Interface edits in a nanobody against ribosomal protein uL22

The target was the bacterial large ribosomal subunit protein uL22.

Target sequence: MATAKLRYVRIAPRKLRVLADMVRGKPVARAIEELRFTQRSGARPLFKLLVSAVANAEQAAGDVDLDRLYVRRITVDQGPILKRWRPRAMGRATRINKKTSHVFVELAERT

Starting nanobody, numbered sequentially along the chain: QVQLVETGGGLVQPGGSLRLSCTASGFRFEFYAMNWVRQAPGKGLEWLSGISGFDDETSYADSVKGRFTISRDNAKNTLYLQMNSLQPDDTAVYFCARGRIAPETRDLGLNYYWGQGTQVTVSS

Every structure and effect described here was computed rather than measured, and reflects how a prediction rated the interface.

1. Ile101His/Pro103Lys/Tyr113Arg, all in CDR3, seemed to hurt predicted binding badly relative to the starting design, which served as the template. Ile101 had rested against target Leu66, Pro103 against target Phe47 and Val51, and Tyr113 had hydrogen-bonded to target Asp63. The variant could not be placed reliably, so its contacts were unknown, but polar and charged side chains probably suited those hydrophobic partners poorly.

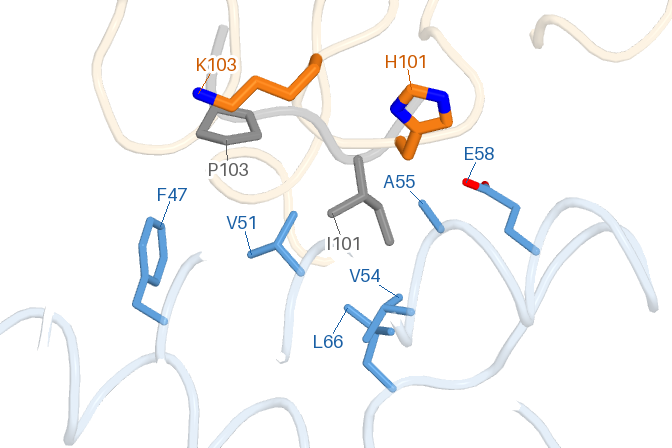
Ile101His/Pro103Lys laid onto the template's pose, with old side chains gray, new ones orange and target residues, including Phe47, Val51 and Leu66, blue. These views use one predicted model apiece and draw its polar contacts as dashes; some don't hold up in repeat predictions, and the text doesn't count them.

2. Arg28Lys/Asp55Glu/Arg100Asn greatly weakened predicted binding. In the template, Arg28 of CDR1 formed salt bridges with target Glu33 and Asp67, Asp55 of CDR2 paired with target Arg44, and Arg100 of CDR3 only grazed the surface. No dependable pose emerged. The edits at 28 and 55 preserved charge but altered reach and shape, which may have mattered, as may the charge lost at 100.

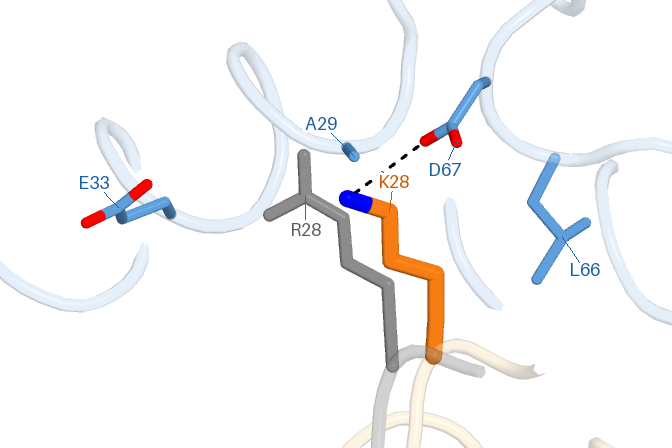
Arg28Lys with target Ala29, Glu33, Leu66 and Asp67.

3. The Tyr32His/Asn111Val variant underperformed the template in predicted binding. Tyr32 in CDR1 had brushed target Glu58 and Asp63, and Asn111 in CDR3 had just reached the same glutamate. These faint contacts did not explain the loss, and the new pose was too uncertain to interpret.

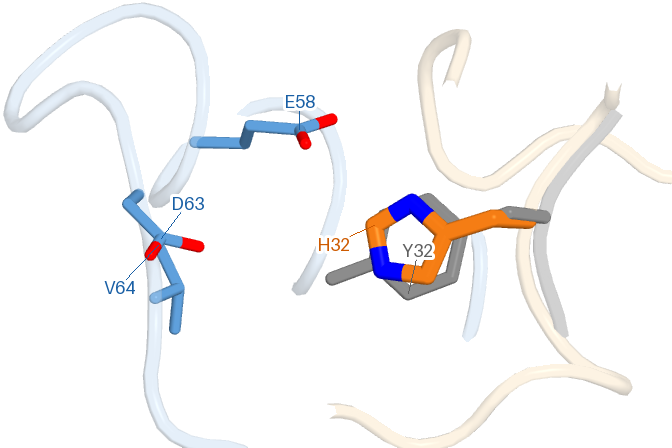
Tyr32His with target Glu58, Asp63 and Val64.

4. Asp55Trp/Arg98His appeared to hurt modelled binding. Both original residues had made salt bridges, Asp55 with target Arg44 and Arg98 of CDR3 with target Asp63. The variant's placement was unresolved, but neither tryptophan nor a mostly neutral histidine would be expected to replace those charge pairs.

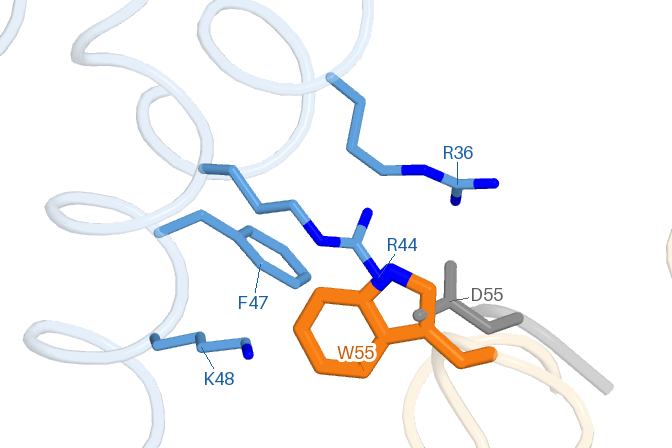
Asp55Trp with target Arg36, Arg44, Phe47 and Lys48.

5. Glu30Arg/Tyr113Ile weakened computed binding and left the pose uncertain. Glu30 in CDR1 had no stable partner, whereas Tyr113 both lay against target Asp63 and hydrogen-bonded to it. An isoleucine side chain cannot make that bond, and an arginine at 30 might have been repelled by nearby target Arg36.

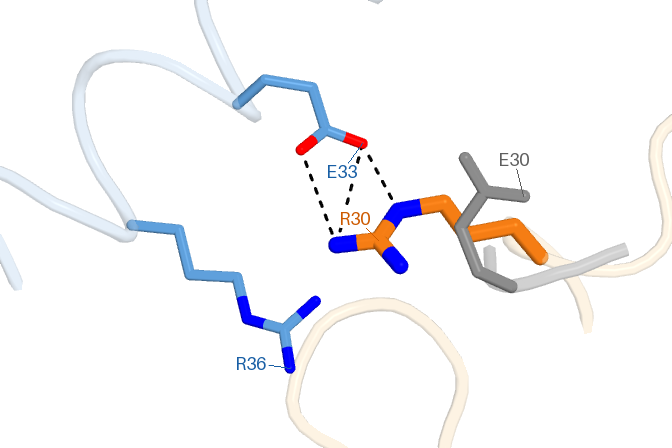
Glu30Arg with target Glu33 and Arg36.

6. The Tyr32Thr/Phe54Leu/Tyr113Pro variant fell far short of the template in predicted binding. Phe54 in CDR2 had nestled among Ile32, Arg36, Phe47 and Val51 on the target's helices, while both tyrosines lay near target Asp63. Removing three aromatic rings plausibly cost much of the fit, although without a trustworthy pose the loss could not be traced further.

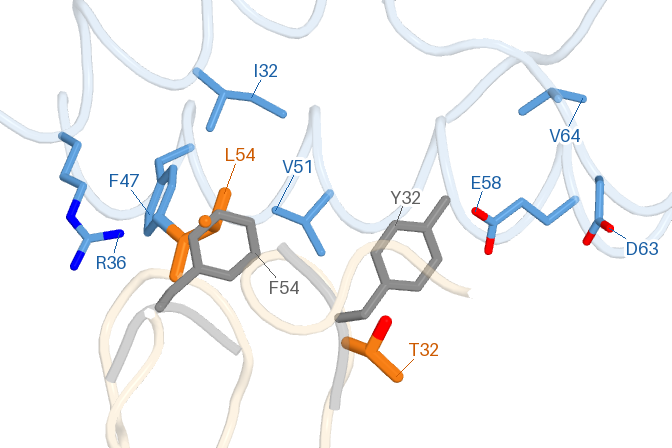
Tyr32Thr/Phe54Leu with target Ile32, Arg36, Phe47, Val51, Glu58 and Asp63.

7. Arg28Tyr/Ile101Phe seemed to help predicted binding greatly, and this variant became the template. Where Ile101 had packed only against target Leu66, Phe101 also reached target Ile32, Val51 and Val54 and made a backbone hydrogen bond with Glu58. Tyr28 gave up the arginine's salt bridges but stayed against target Ala29 and Leu66, and it both contacted and hydrogen-bonded to target Asp67. Binder Tyr32 also settled onto Leu66. Fuller coverage of the hydrophobic surface apparently outweighed losses elsewhere, including the salt bridge from binder Glu104 to target Lys48, though neither edit could be credited alone.

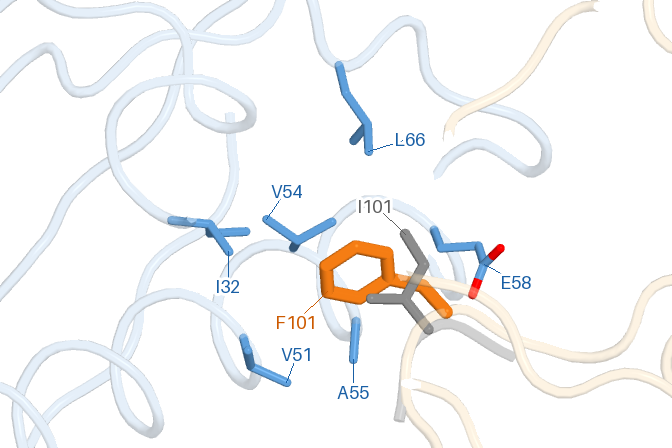
Ile101Phe with target Ile32, Val51, Val54, Glu58 and Leu66.

8. Phe54Asn/Phe101Tyr sharply weakened modelled binding. The two phenylalanines had covered adjoining hydrophobic surfaces that met at target Ile32. No reliable pose was found, but both edits brought polar groups to this patch, and burying such groups without hydrogen-bond partners is generally costly.

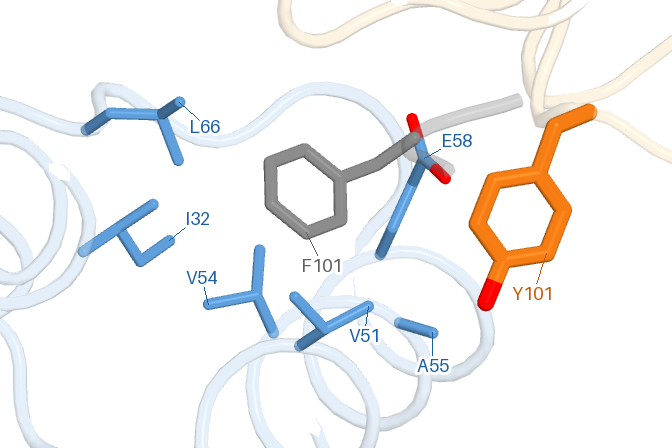
Phe101Tyr laid onto the template's pose, with target Ile32, Val51, Val54 and Leu66.

9. The Phe54Val/Phe101Tyr/Tyr113Arg variant's predicted binding trailed the template's by a wide margin, and its placement was unclear. Valine kept position 54 hydrophobic but was probably too short to span target Ile32, Arg36 and Phe47. The added hydroxyl at 101 and the loss of the tyrosine facing target Asp63 could also have contributed.

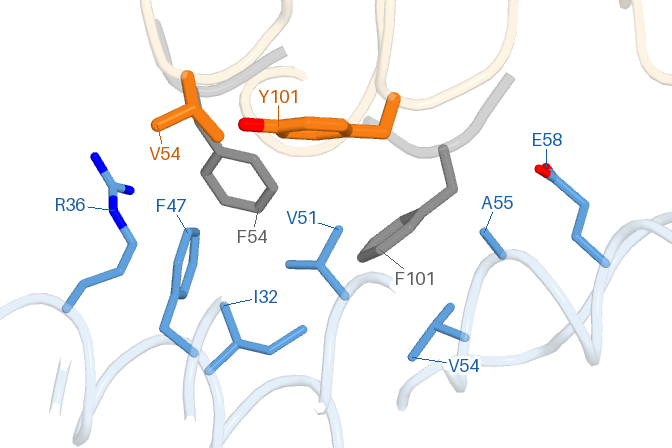
Phe54Val/Phe101Tyr laid onto the template's pose, with target Ile32, Arg36, Phe47, Val51 and Val54.

10. Asp55Leu/Tyr113Phe appeared to hurt computed binding. Leu55 found no lasting contact to replace the salt bridge with target Arg44, and Phe113 still leaned on target Asp63 but lacked the hydroxyl to bond with it. Binder Glu30 also came close to the like-charged target Glu33. Lost polar pairing and added repulsion were both plausible causes.

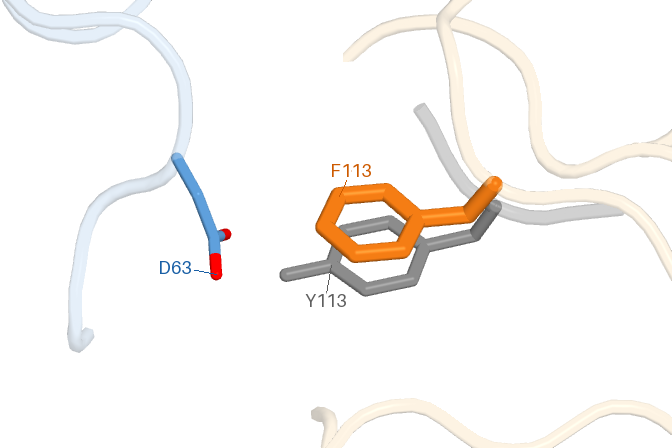
Tyr113Phe with target Asp63.

11. Tyr28Glu/Phe101Tyr severely weakened predicted binding and gave no credible pose. Tyr28 had covered target Ala29, Leu66 and Asp67, so glutamate removed a ring and presumably put negative charge near target Glu33 and Asp67. Tyrosine at 101 again accompanied a large loss, perhaps because its hydroxyl did not suit the hydrophobic site.

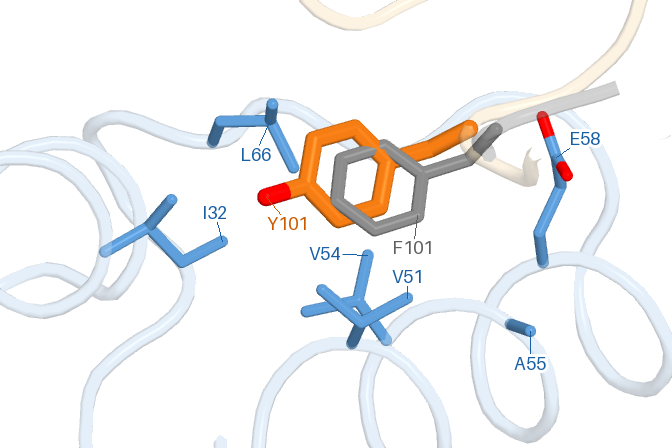
Phe101Tyr laid onto the template's pose, with target Val51, Val54, Ala55 and Leu66.

12. The Glu30Asp/Tyr32Phe/Glu104Ile variant outperformed the template in predicted binding and replaced it. Asp30 kept the salt bridge that Glu30 had by then formed with target Arg36, despite lying near target Glu33. Phe32 met target Leu66 just as the tyrosine had, and position 104 in CDR3 had no stable contact before or after. A new salt bridge between binder Arg100 and target Glu58 suggested an indirect benefit, which could not be assigned to any one edit.

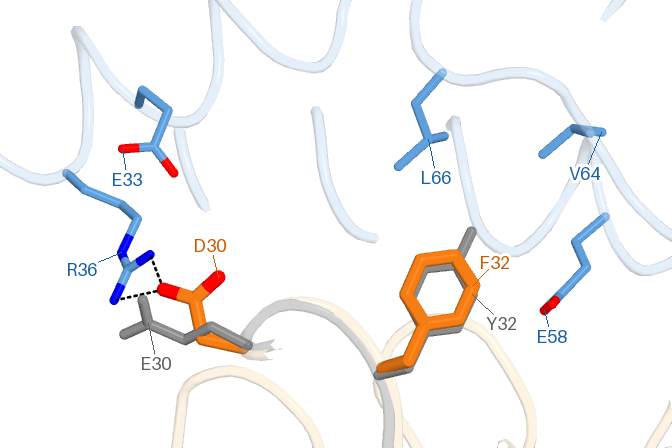
Glu30Asp/Tyr32Phe with target Glu33, Arg36, Glu58 and Leu66.

13. Phe31Leu/Asp55Glu/Arg100Ala seemed to hurt modelled binding severely. Phe31 in CDR1 had pressed against target Ala29, Ile32, Glu33 and Leu66, whereas leucine only skimmed Arg36 and Leu66. Ala100 lost the arginine's salt bridge with target Glu58 and its hydrogen bond to the backbone of target Ala55. Since Glu55 still paired with target Arg44, the other two edits were the likelier causes.

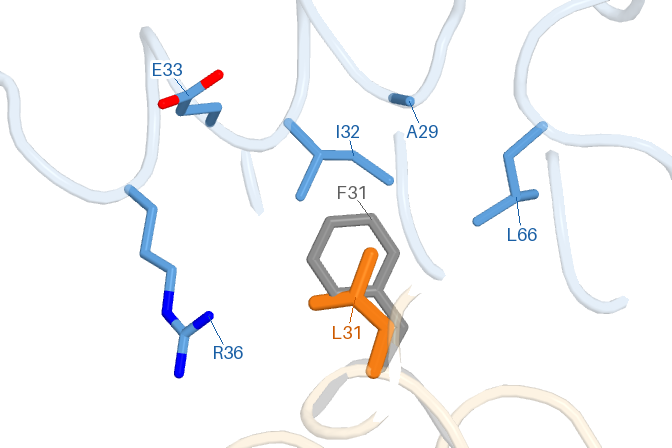
Phe31Leu with target Ala29, Ile32, Glu33, Arg36 and Leu66.

14. Phe54Trp/Phe101Tyr/Tyr112His greatly weakened computed binding, leaving the pose undetermined. Tyr112 in CDR3 had made only light contact with target Gly62 and Asp63, while both phenylalanines fitted against target Ile32 and Val51. Larger, more polar aromatics may have crowded that shared surface.

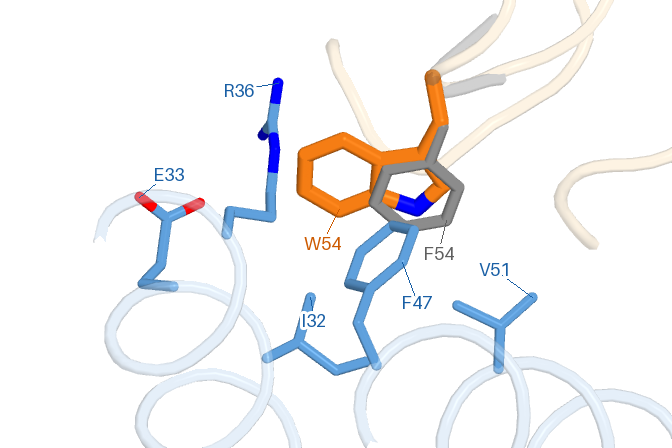
Phe54Trp laid onto the template's pose, with target Ile32, Arg36, Phe47 and Val51.

15. The Tyr28Arg/Gly99Tyr variant heavily underperformed the template in predicted binding. It removed the ring lying on target Ala29, Leu66 and Asp67, and added bulk in CDR3 where glycine had scarcely met target Glu58. The complex could not be modelled with confidence. Arg28 had been compatible with a defined pose in the starting design, so crowding or loop distortion by Tyr99 was a reasonable suspect.

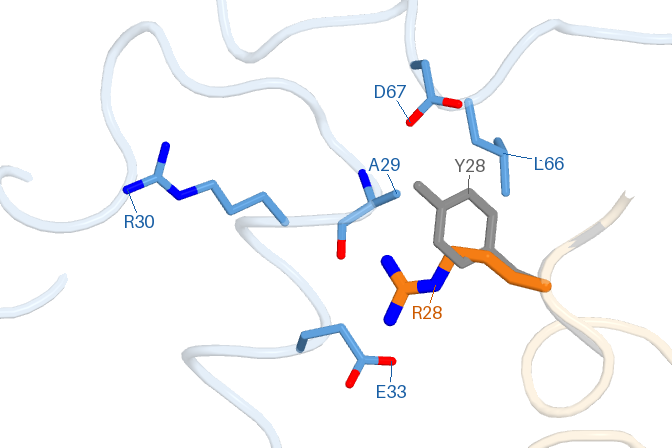
Tyr28Arg laid onto the template's pose, with target Ala29, Glu33, Leu66 and Asp67.

16. Tyr28Arg/Phe101Val/Thr105Ser appeared to hurt predicted binding. Arg28 recovered its salt bridges with target Glu33 and Asp67 but did not cover Leu66. Val101 retained target Val54 and Leu66 while falling short of Ile32 and Val51, and position 105 in CDR3 remained without a stable partner. The restored charge pairs apparently could not make up for reduced hydrophobic packing.

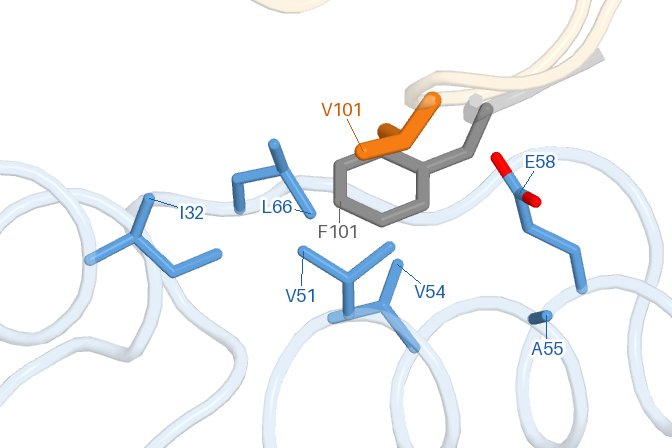
Phe101Val with target Ile32, Val51, Val54 and Leu66.

17. Tyr28Arg/Phe31Ile/Phe54Trp sharply weakened modelled binding, and the pose shifted. Arg28 again formed its salt bridges, but Ile31 lost the phenylalanine's hold on target Ala29 and Glu33. Trp54 gained target Leu35 and a backbone hydrogen bond with Arg36 while leaving Val51, and binder Phe101 lost its backbone bond with target Glu58. The new contacts seemingly came at the expense of the overall fit.

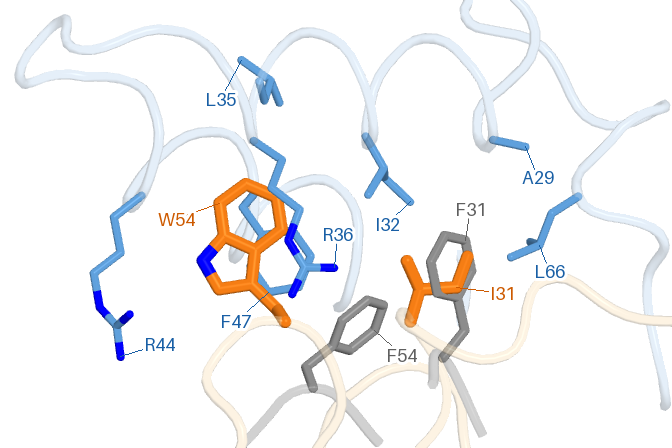
Phe31Ile/Phe54Trp with target Ala29, Ile32, Leu35, Arg36, Phe47 and Leu66.

18. The Phe31Met/Tyr112Ile/Tyr113Phe variant's predicted binding paralleled that of the template, which was retained. Met31 touched the phenylalanine's former partners only lightly, Ile112 remained marginal beside target Gly62, and Phe113 kept its packing against target Asp63 without the hydrogen bond. The thinner contacts did not explain the unchanged outcome. Flexible methionine may have suited position 31 better than branched leucine or isoleucine, and the hydroxyl at 113 looked dispensable here, pointing toward Asp55Leu as the costlier edit in variant 10.

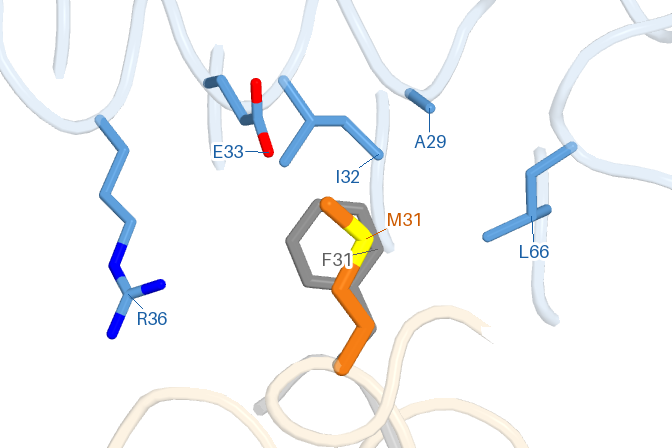
Phe31Met with target Ala29, Ile32, Glu33 and Leu66.

19. Phe32Tyr/Pro103Glu/Asn111Phe seemed to help predicted binding, and this variant became the template. The restored Tyr32 lay against target Leu66 as phenylalanine had, while CDR3 positions 103 and 111 had no persistent target contact before or after. Direct contacts therefore did not account for the gain, though an effect on loop conformation was possible.

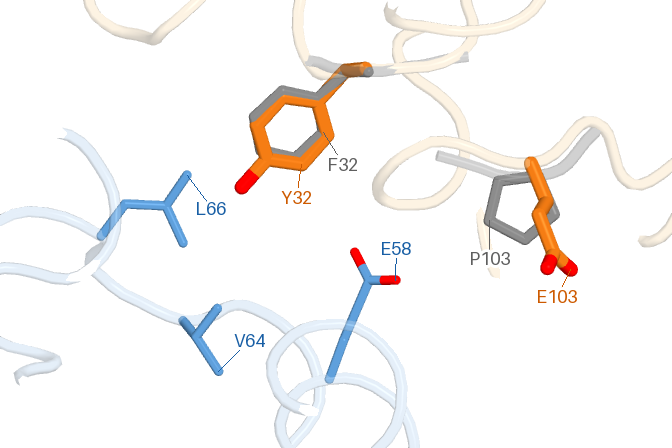
Phe32Tyr/Pro103Glu with target Glu58, Val64 and Leu66.

Variant 19 was the best design overall, with a confidently modelled interface and far better predicted binding than the start. It carried Arg28Tyr/Glu30Asp/Ile101Phe/Pro103Glu/Glu104Ile/Asn111Phe, position 32 having returned to tyrosine.

Final sequence: QVQLVETGGGLVQPGGSLRLSCTASGFYFDFYAMNWVRQAPGKGLEWLSGISGFDDETSYADSVKGRFTISRDNAKNTLYLQMNSLQPDDTAVYFCARGRFAEITRDLGLFYYWGQGTQVTVSS

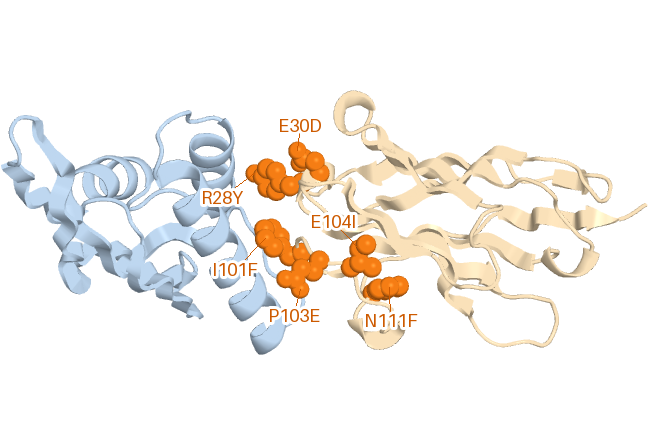
The whole final complex, with the target pale blue, the binder pale orange and side chains that differ from the start as orange spheres.

Against this target, the predictions favored aromatic side chains spread over the hydrophobic surface formed by its helices and loop residue Leu66. Binder Phe54 covered target Ile32, Phe47 and Val51, and binder Phe101 covered target Val51, Val54 and Leu66. In CDR1, Tyr28, Phe31 and either tyrosine or phenylalanine at 32 gathered around that same leucine, with methionine at 31 tolerated in one combination.

Around this core, the predictions favored complementary charges: binder Asp30 and Asp55 facing target Arg36 and Arg44, and binder Arg98 and Arg100 facing target Asp63 and Glu58. An aromatic ring at binder position 113 also suited target Asp63. They disfavored smaller residues or tryptophan at binder position 54, tyrosine, histidine or valine at 101, a charge in place of Tyr28, branched aliphatic residues at 31, bulk at 99 and replacement of Asp55. Because every variant combined edits, each of these preferences remained an inference from grouped changes.